# Designing an antibody Fv against the bacterial UPF0235 protein EPO02_10025

Target sequence: MAGKAAARPQATLSVRVQPRASRNEVAGLVGDQLKIKLTAPPVEGEANDACLKFLADLLDLAPSRLEILRGEHSRTKLIRITGLTQAEVTALLAKNV

Starting Fv, each chain numbered sequentially: VH: QVQLVQSGAEVKKPGSSVKVSCKASGGLSDIRILSWVRQAPGQGLEWMGWIKISVNQKNYAQKFQGRVIITADESSNTAYMELNSLKSEDTAVYYCAKLDFTPRDDDDPDNERALPIWGQGTMVTVSS VL: DIVLTQTPLSLPVSLGDQASISCRSSQSLLDSDGNTYLHWYLQKPGQSPKLLIYKVSNRFSGVPDRFSGSGSGTDFTLKISRVEAEDLGVYFCSQIDSNLRTTFGAGTKLELK

Backbone model:
Amino acid sequence: MAGKAAARPQATLSVRVQPRASRNEVAGLVGDQLKIKLTAPPVEGEANDACLKFLADLLDLAPSRLEILRGEHSRTKLIRITGLTQAEVTALLAKNV
Amino acid sequence: QVQLVQSGAEVKKPGSSVKVSCKASGGLSDIRILSWVRQAPGQGLEWMGWIKISVNQKNYAQKFQGRVIITADESSNTAYMELNSLKSEDTAVYYCAKLDFTPRDDDDPDNERALPIWGQGTMVTVSS
Amino acid sequence: DIVLTQTPLSLPVSLGDQASISCRSSQSLLDSDGNTYLHWYLQKPGQSPKLLIYKVSNRFSGVPDRFSGSGSGTDFTLKISRVEAEDLGVYFCSQIDSNLRTTFGAGTKLELK
């Protein structure tokens, strides 16, 4: 009888979004909060989709590994990241910011 | 299939700069990461750096840190590599190449990380 | 700081010969995702490099089945079962790390005796 697969690690990331920027880019990292600029308008669905796509590209993750836990209507969003530990996310941010 | 077409050969003096262009015929939207590689005459291949276009993120080889600037302009479907403070040892053919890197689902990450598509190369000659 | 050492640097052959090229890495190329990102390129005179084999043993599209790659860890081999004139040129192995930084071997020139 095969044992159950281990649960995948999960991490969270706080993100602050500046919409209507001239280009998509990292604006900084203050404490645990990643600040990003997005060209997308501050229309909720578009800004959310652009945010998730940006983070997937930045962290080299499949988009299915990212979801918004909180802040769907806010410039500050809490993102769940599946398949990485919190330490791994911290290392990826340090490398890419 | 995307084609990468580079700018023409250049002759430069020591101390000057060169900016090589790389235009994607199918557009840059299909290129997540574009790499630059050079080859001195009769020598091997030397990786210079990459740009992750959608997030404007760059990574340079240590040897070129401070002298190389890699950029992309999505509106013209063109990427650029600028090398400053040129020396005679910078005489080389400069290539752009598409890195085949596509993250997939968590359970089946299929990532080739190879360079399947290269530009034709740009000869840069640095001489006094 | 991964160094790839190719041997031999020059490989004289006759058409129809089997050829074997070695690439050795200064450290294991097994990535944390379980893949080994060791690739082979062929550069013919006056041309850009062309991808031949990716991830140790996978032939790129259009590459004849006389080309095969093998190996693991630090020791890798490219074999050509029957060399044809179109196979002449310089072969490079390469690796790419988890930060997508690439290094290349010095190359092996496959040339006629």

Every structure and outcome here is computed, and none has been confirmed by experiment.

## Step 1

Does heavy-chain R104L make the association less stable?

Prediction: Yes, it becomes less stable. R104, in CDR-H3, only grazes target A62, which does little to explain the loss. The leucine variant cannot be placed reliably, so the starting design remains the current lead.

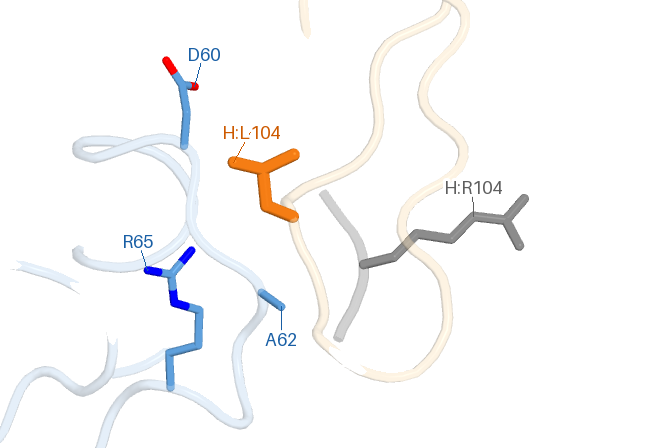
Heavy-chain R104L, laid onto the earlier pose, near target D60, A62 and R65 (old side chain gray, new orange, target blue). Each close-up shows one of several predicted models, with close polar atoms joined by dashes; the description keeps to bonds found in a majority of the models.

## Step 2

What does heavy-chain S54P + heavy-chain D106N + light-chain N99D do to affinity?

Prediction: It reduces it. In the current lead, S54 hydrogen-bonds to target D57, D106 forms a salt bridge with target R8, and N99 hydrogen-bonds to target K95. Proline lacks the hydroxyl and asparagine the charge, but the new pose is uncertain and no single edit can be blamed.

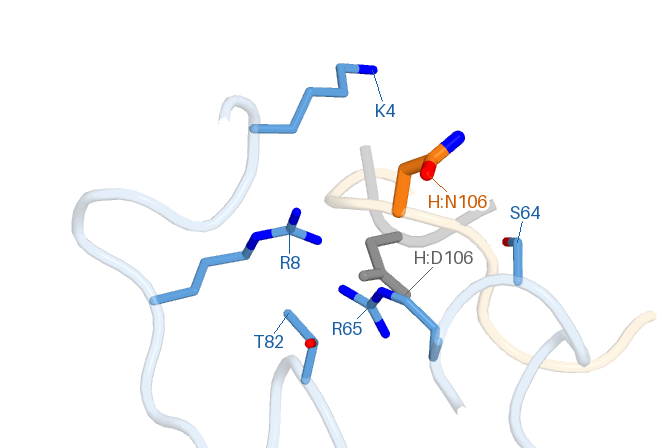
Heavy-chain D106N near target R8, S64 and R65.

## Step 3

How does heavy-chain V55I + R104G + D106E affect complex formation?

Prediction: Complex formation is disfavored. V55, in CDR-H2, rests against target F54, D57 and L58. Isoleucine might crowd that helix, or glycine might loosen CDR-H3, but no dependable pose settles the matter.

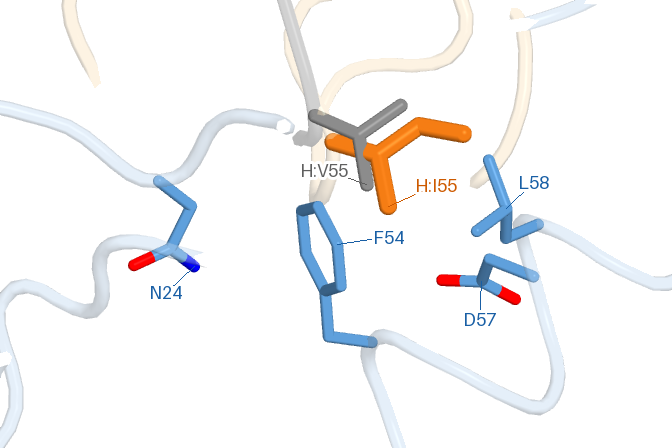
Heavy-chain V55I beside target F54, D57 and L58.

## Step 4

How would you describe the impact of heavy-chain D105N on binding?

Prediction: Negligible, most likely. A hydrogen bond to target S64 gives way to packing against target A62. Heavy-chain R104 gains a backbone hydrogen bond with target D60, while heavy-chain P103 stops packing there. The changes appear to cancel, and the edit is not kept.

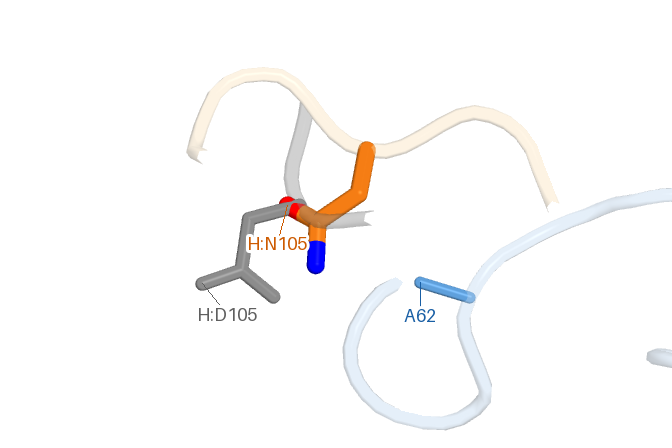
Heavy-chain D105N near target A62, with the old binder laid onto the new pose.

## Step 5

Would the Fv bind better or worse after heavy-chain D106E?

Prediction: Neither, it should be similar. The longer acid loses the salt bridge to target R8 and only brushes R8 and R65, and heavy-chain P103 leaves target D60. New backbone hydrogen bonds from heavy-chain R104 to target D60 and A62 may compensate. D106 stays.

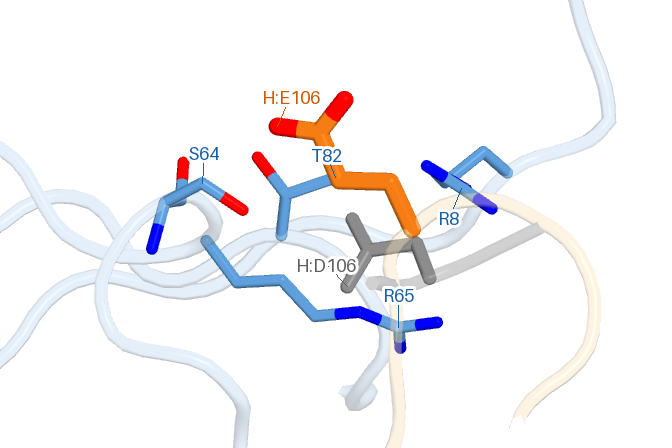
Heavy-chain D106E near target R8 and R65.

## Step 6

Does light-chain L100K make the association less stable?

Prediction: No, it becomes more stable. This CDR-L3 leucine has no lasting target contact, whereas lysine forms a salt bridge with target D60, a plausible source of the gain. Heavy-chain N56 gains a hydrogen bond to target E25 and heavy-chain R104 bonds to the backbone of target D60 and A62, though light-chain N99 loses its bond to target K95. This becomes the current lead.

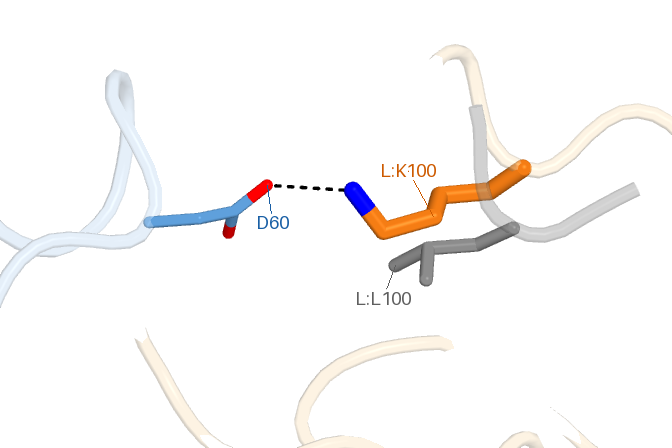
Light-chain L100K with target D60.

## Step 7

What does heavy-chain N56E + heavy-chain D105Y + light-chain N99Y do to affinity?

Prediction: It lowers it. In the current lead, N56 bonds to target E25, D105 pairs with target R65, and N99 skims target K95. Glutamate may repel E25, and tyrosine cannot form the R65 salt bridge, though the pose is too uncertain to confirm either explanation.

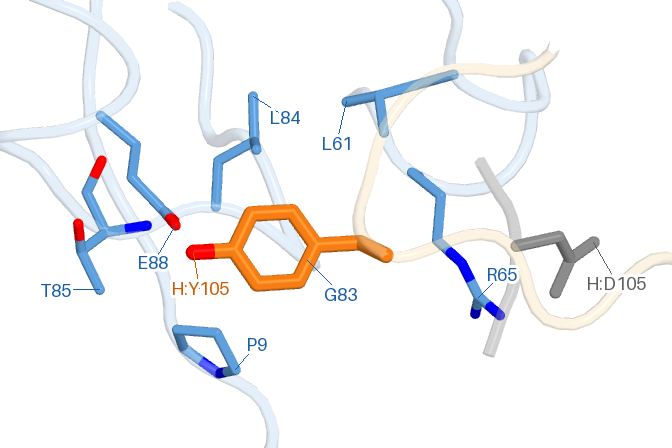
Heavy-chain D105Y, laid onto the earlier pose, near target L61, R65 and L84.

## Step 8

How does heavy-chain I31V + V55I + R104Y affect complex formation?

Prediction: Complex formation is strongly disfavored. I31, in CDR-H1, makes no steady contact, but V55 sits on the target helix and R104 lies against target L61 while bonding through its backbone. Extra bulk at either spot could interfere, although no reliable pose emerges.

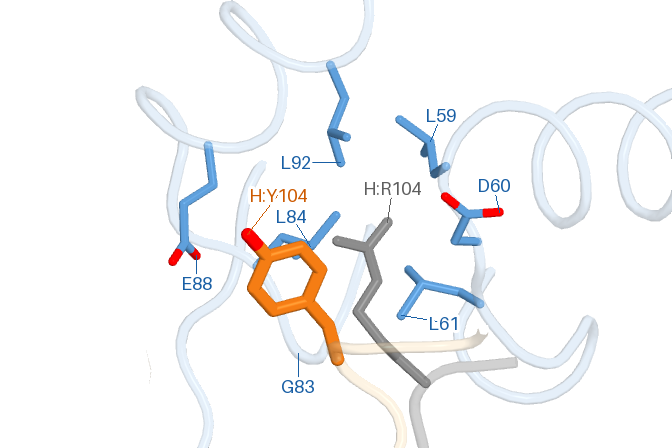
Heavy-chain R104Y near target D60, L61 and L84.

## Step 9

How would you describe the impact of heavy-chain K52Y on binding?

Prediction: Negative, most likely. K52, in CDR-H2, hydrogen-bonds to the backbone of target D57 and L58 and pairs with target D60. A rigid ring may fit poorly where a slender polar chain reaches in, but the variant's placement is uncertain.

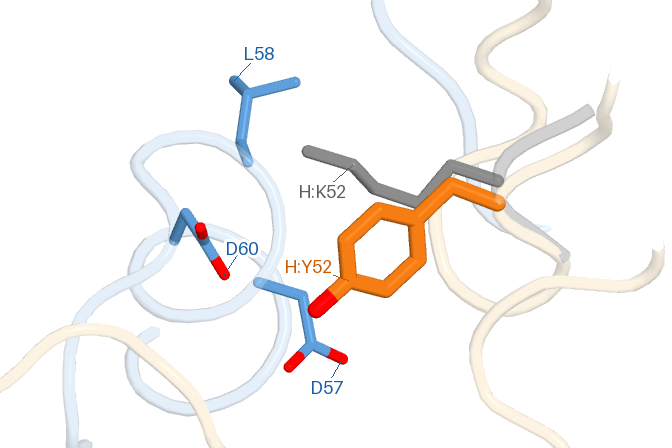
Heavy-chain K52Y near target D57, L58 and D60.

## Step 10

Would the Fv bind better or worse after heavy-chain R104Q?

Prediction: Worse, apparently, and without a trustworthy pose. Glutamine could in principle make the same backbone bonds to target D60 and A62, so arginine's length or charge may help hold the loop in place.

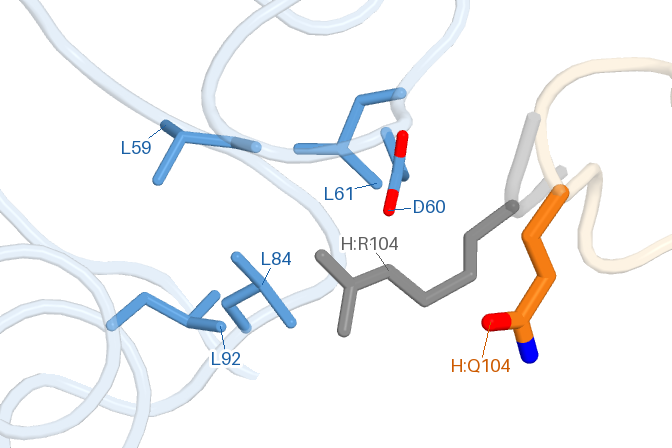
Heavy-chain R104Q near target D60, L61 and L84.

## Step 11

Does heavy-chain K52R + P103K + D106I make the association less stable?

Prediction: Yes, much less stable. The edits enlarge the side chain reaching target D57, L58 and D60, put a charge where proline packs against target L61, and remove the acid paired with target R8. With no credible pose, their effects cannot be separated.

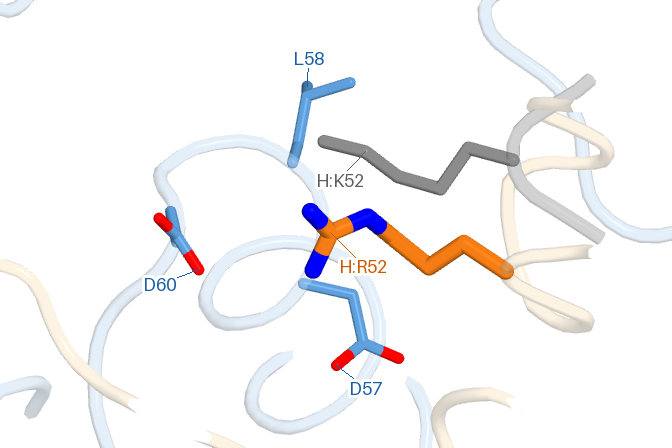
Heavy-chain K52R near target D57, L58 and D60.

## Step 12

What does heavy-chain S54Y do to affinity?

Prediction: It raises it greatly. Serine offers a hydrogen bond to target D57, while tyrosine packs against target N24, K53, F54 and D57 and adds a backbone hydrogen bond with N24. Heavy-chain R32, in CDR-H1, also gains contacts with target D57 and a salt bridge to D60. Covering more of the helix seems to outweigh the contacts lost with target E25, A62 and R8. This becomes the current lead.

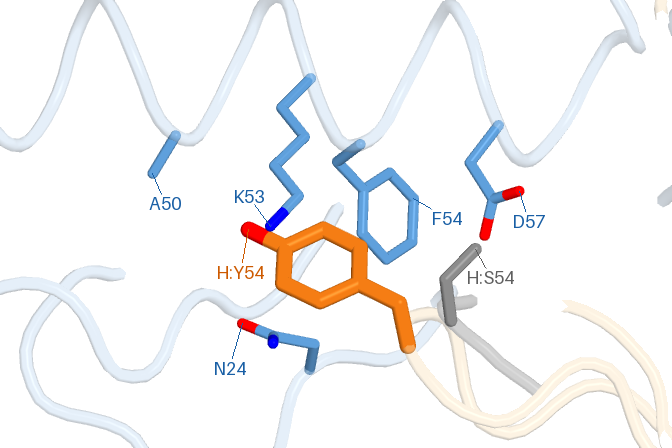
Heavy-chain S54Y among target N24, K53, F54 and D57.

## Step 13

How does heavy-chain Y54W affect complex formation?

Prediction: Complex formation is strongly disfavored, and the pose becomes unreliable. Tryptophan's double ring may be too wide for the space tyrosine fills between target N24 and the helix.

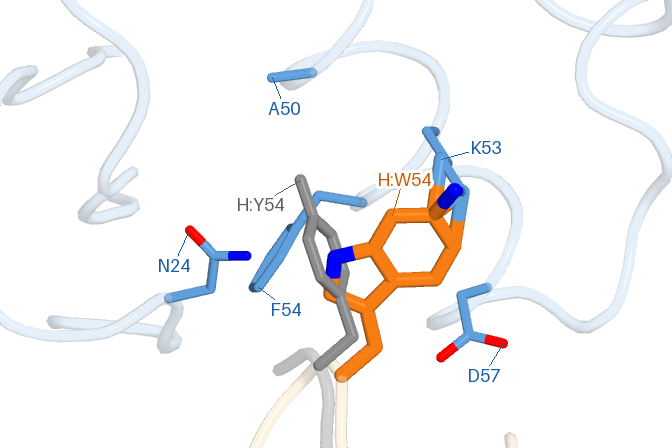
Heavy-chain Y54W among target N24, K53, F54 and D57.

## Step 14

How would you describe the impact of heavy-chain N56G + F101W + D105N on binding?

Prediction: Very negative, most likely. Glycine loses faint contacts with target R23, N24 and E25, and tryptophan only grazes target D60, where phenylalanine packs. N105 trades the salt bridge with target R65 for a backbone bond and packing against target L61. Heavy-chain Y54 also loses its bond to target N24. D105N alone is neutral in an earlier design, which casts some suspicion on the other edits.

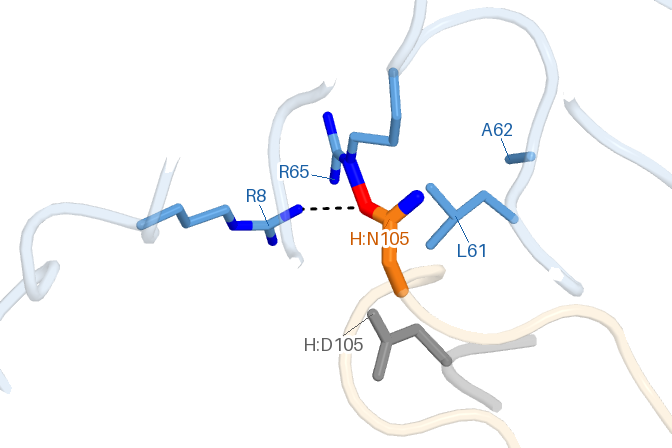
Heavy-chain D105N near target L61, A62 and R65.

## Step 15

Would the Fv bind better or worse after heavy-chain K52Q + Q57L + P103L?

Prediction: Better. Q52 gives up the bonds to target L58 and D60 but packs against target D57, hydrogen-bonding to its side chain and backbone. L57 still packs against target N96, without the hydrogen bond. L103 extends proline's contact with target D60 and L61 to A62, where heavy-chain R104 regains its backbone bond. Closer fit may outweigh the lost polar contacts, though no edit can take sole credit. All three enter the current lead.

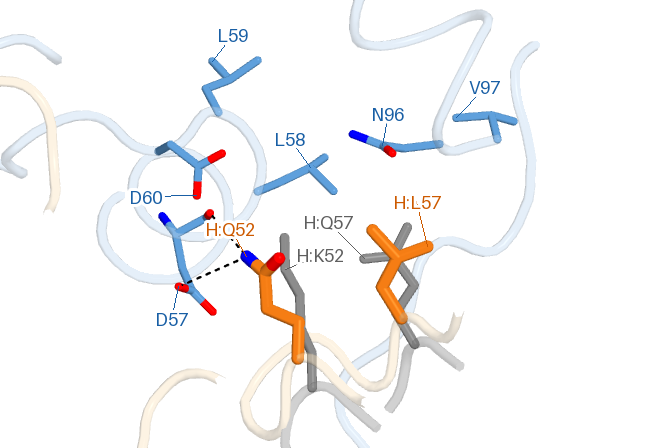
Heavy-chain K52Q + Q57L near target D57, D60 and N96.

## Step 16

Does heavy-chain R104L make the association less stable?

Prediction: Yes, it becomes less stable. Arginine packs against target L61 and L84, with backbone bonds to D60 and A62. Leucine packs against target L61, R65 and G83 and loses both bonds, suggesting that this side chain helps position the loop.

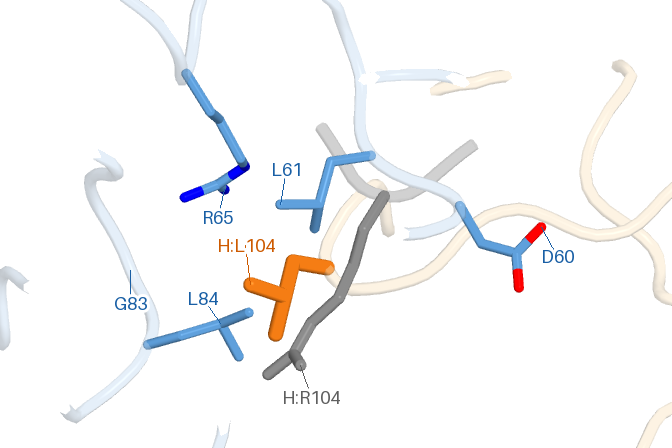
Heavy-chain R104L near target D60, L61, R65, G83 and L84.

## What this target wants

The best design, from step 15, carries heavy-chain K52Q + S54Y + Q57L + P103L and light-chain L100K. It is predicted to bind far better than the start, with a confidently modelled interface.

Final sequence: VH: QVQLVQSGAEVKKPGSSVKVSCKASGGLSDIRILSWVRQAPGQGLEWMGWIQIYVNLKNYAQKFQGRVIITADESSNTAYMELNSLKSEDTAVYYCAKLDFTLRDDDDPDNERALPIWGQGTMVTVSS VL: DIVLTQTPLSLPVSLGDQASISCRSSQSLLDSDGNTYLHWYLQKPGQSPKLLIYKVSNRFSGVPDRFSGSGSGTDFTLKISRVEAEDLGVYFCSQIDSNKRTTFGAGTKLELK

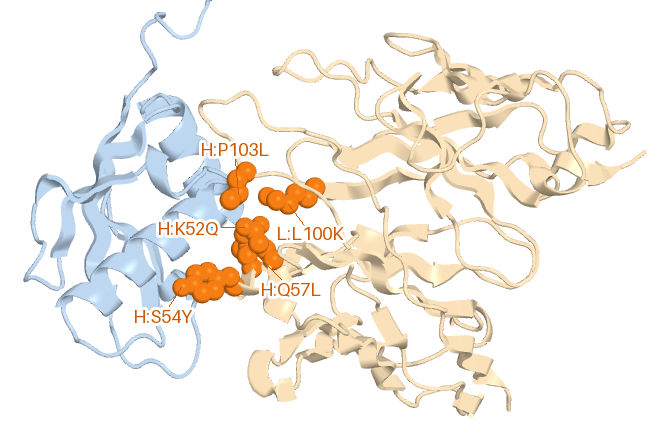
The final complex, with the target pale blue, the binder pale orange and changed side chains as orange spheres.

The predictions favor an interface centered on target D57 and D60, with positive charge from heavy-chain R32 and light-chain K100. Heavy-chain position 52 suits a slender polar side chain, and 54 suits tyrosine, which covers the target helix beside heavy-chain V55.

In heavy-chain CDR-H3, the favored design packs F101 and L103 against the target's D60–A62 loop and keeps R104 bonded to its backbone. At the edges, heavy-chain D106 pairs with target R8, heavy-chain L57 rests on target N96, and light-chain N99 bonds to target K95. Heavy-chain 105 and 106 each tolerate a conservative edit in the starting design.

The predictions argue against tyrosine at heavy-chain 52, tryptophan at 54, and replacing R104, since every variant tried there fares worse, alone or in combination.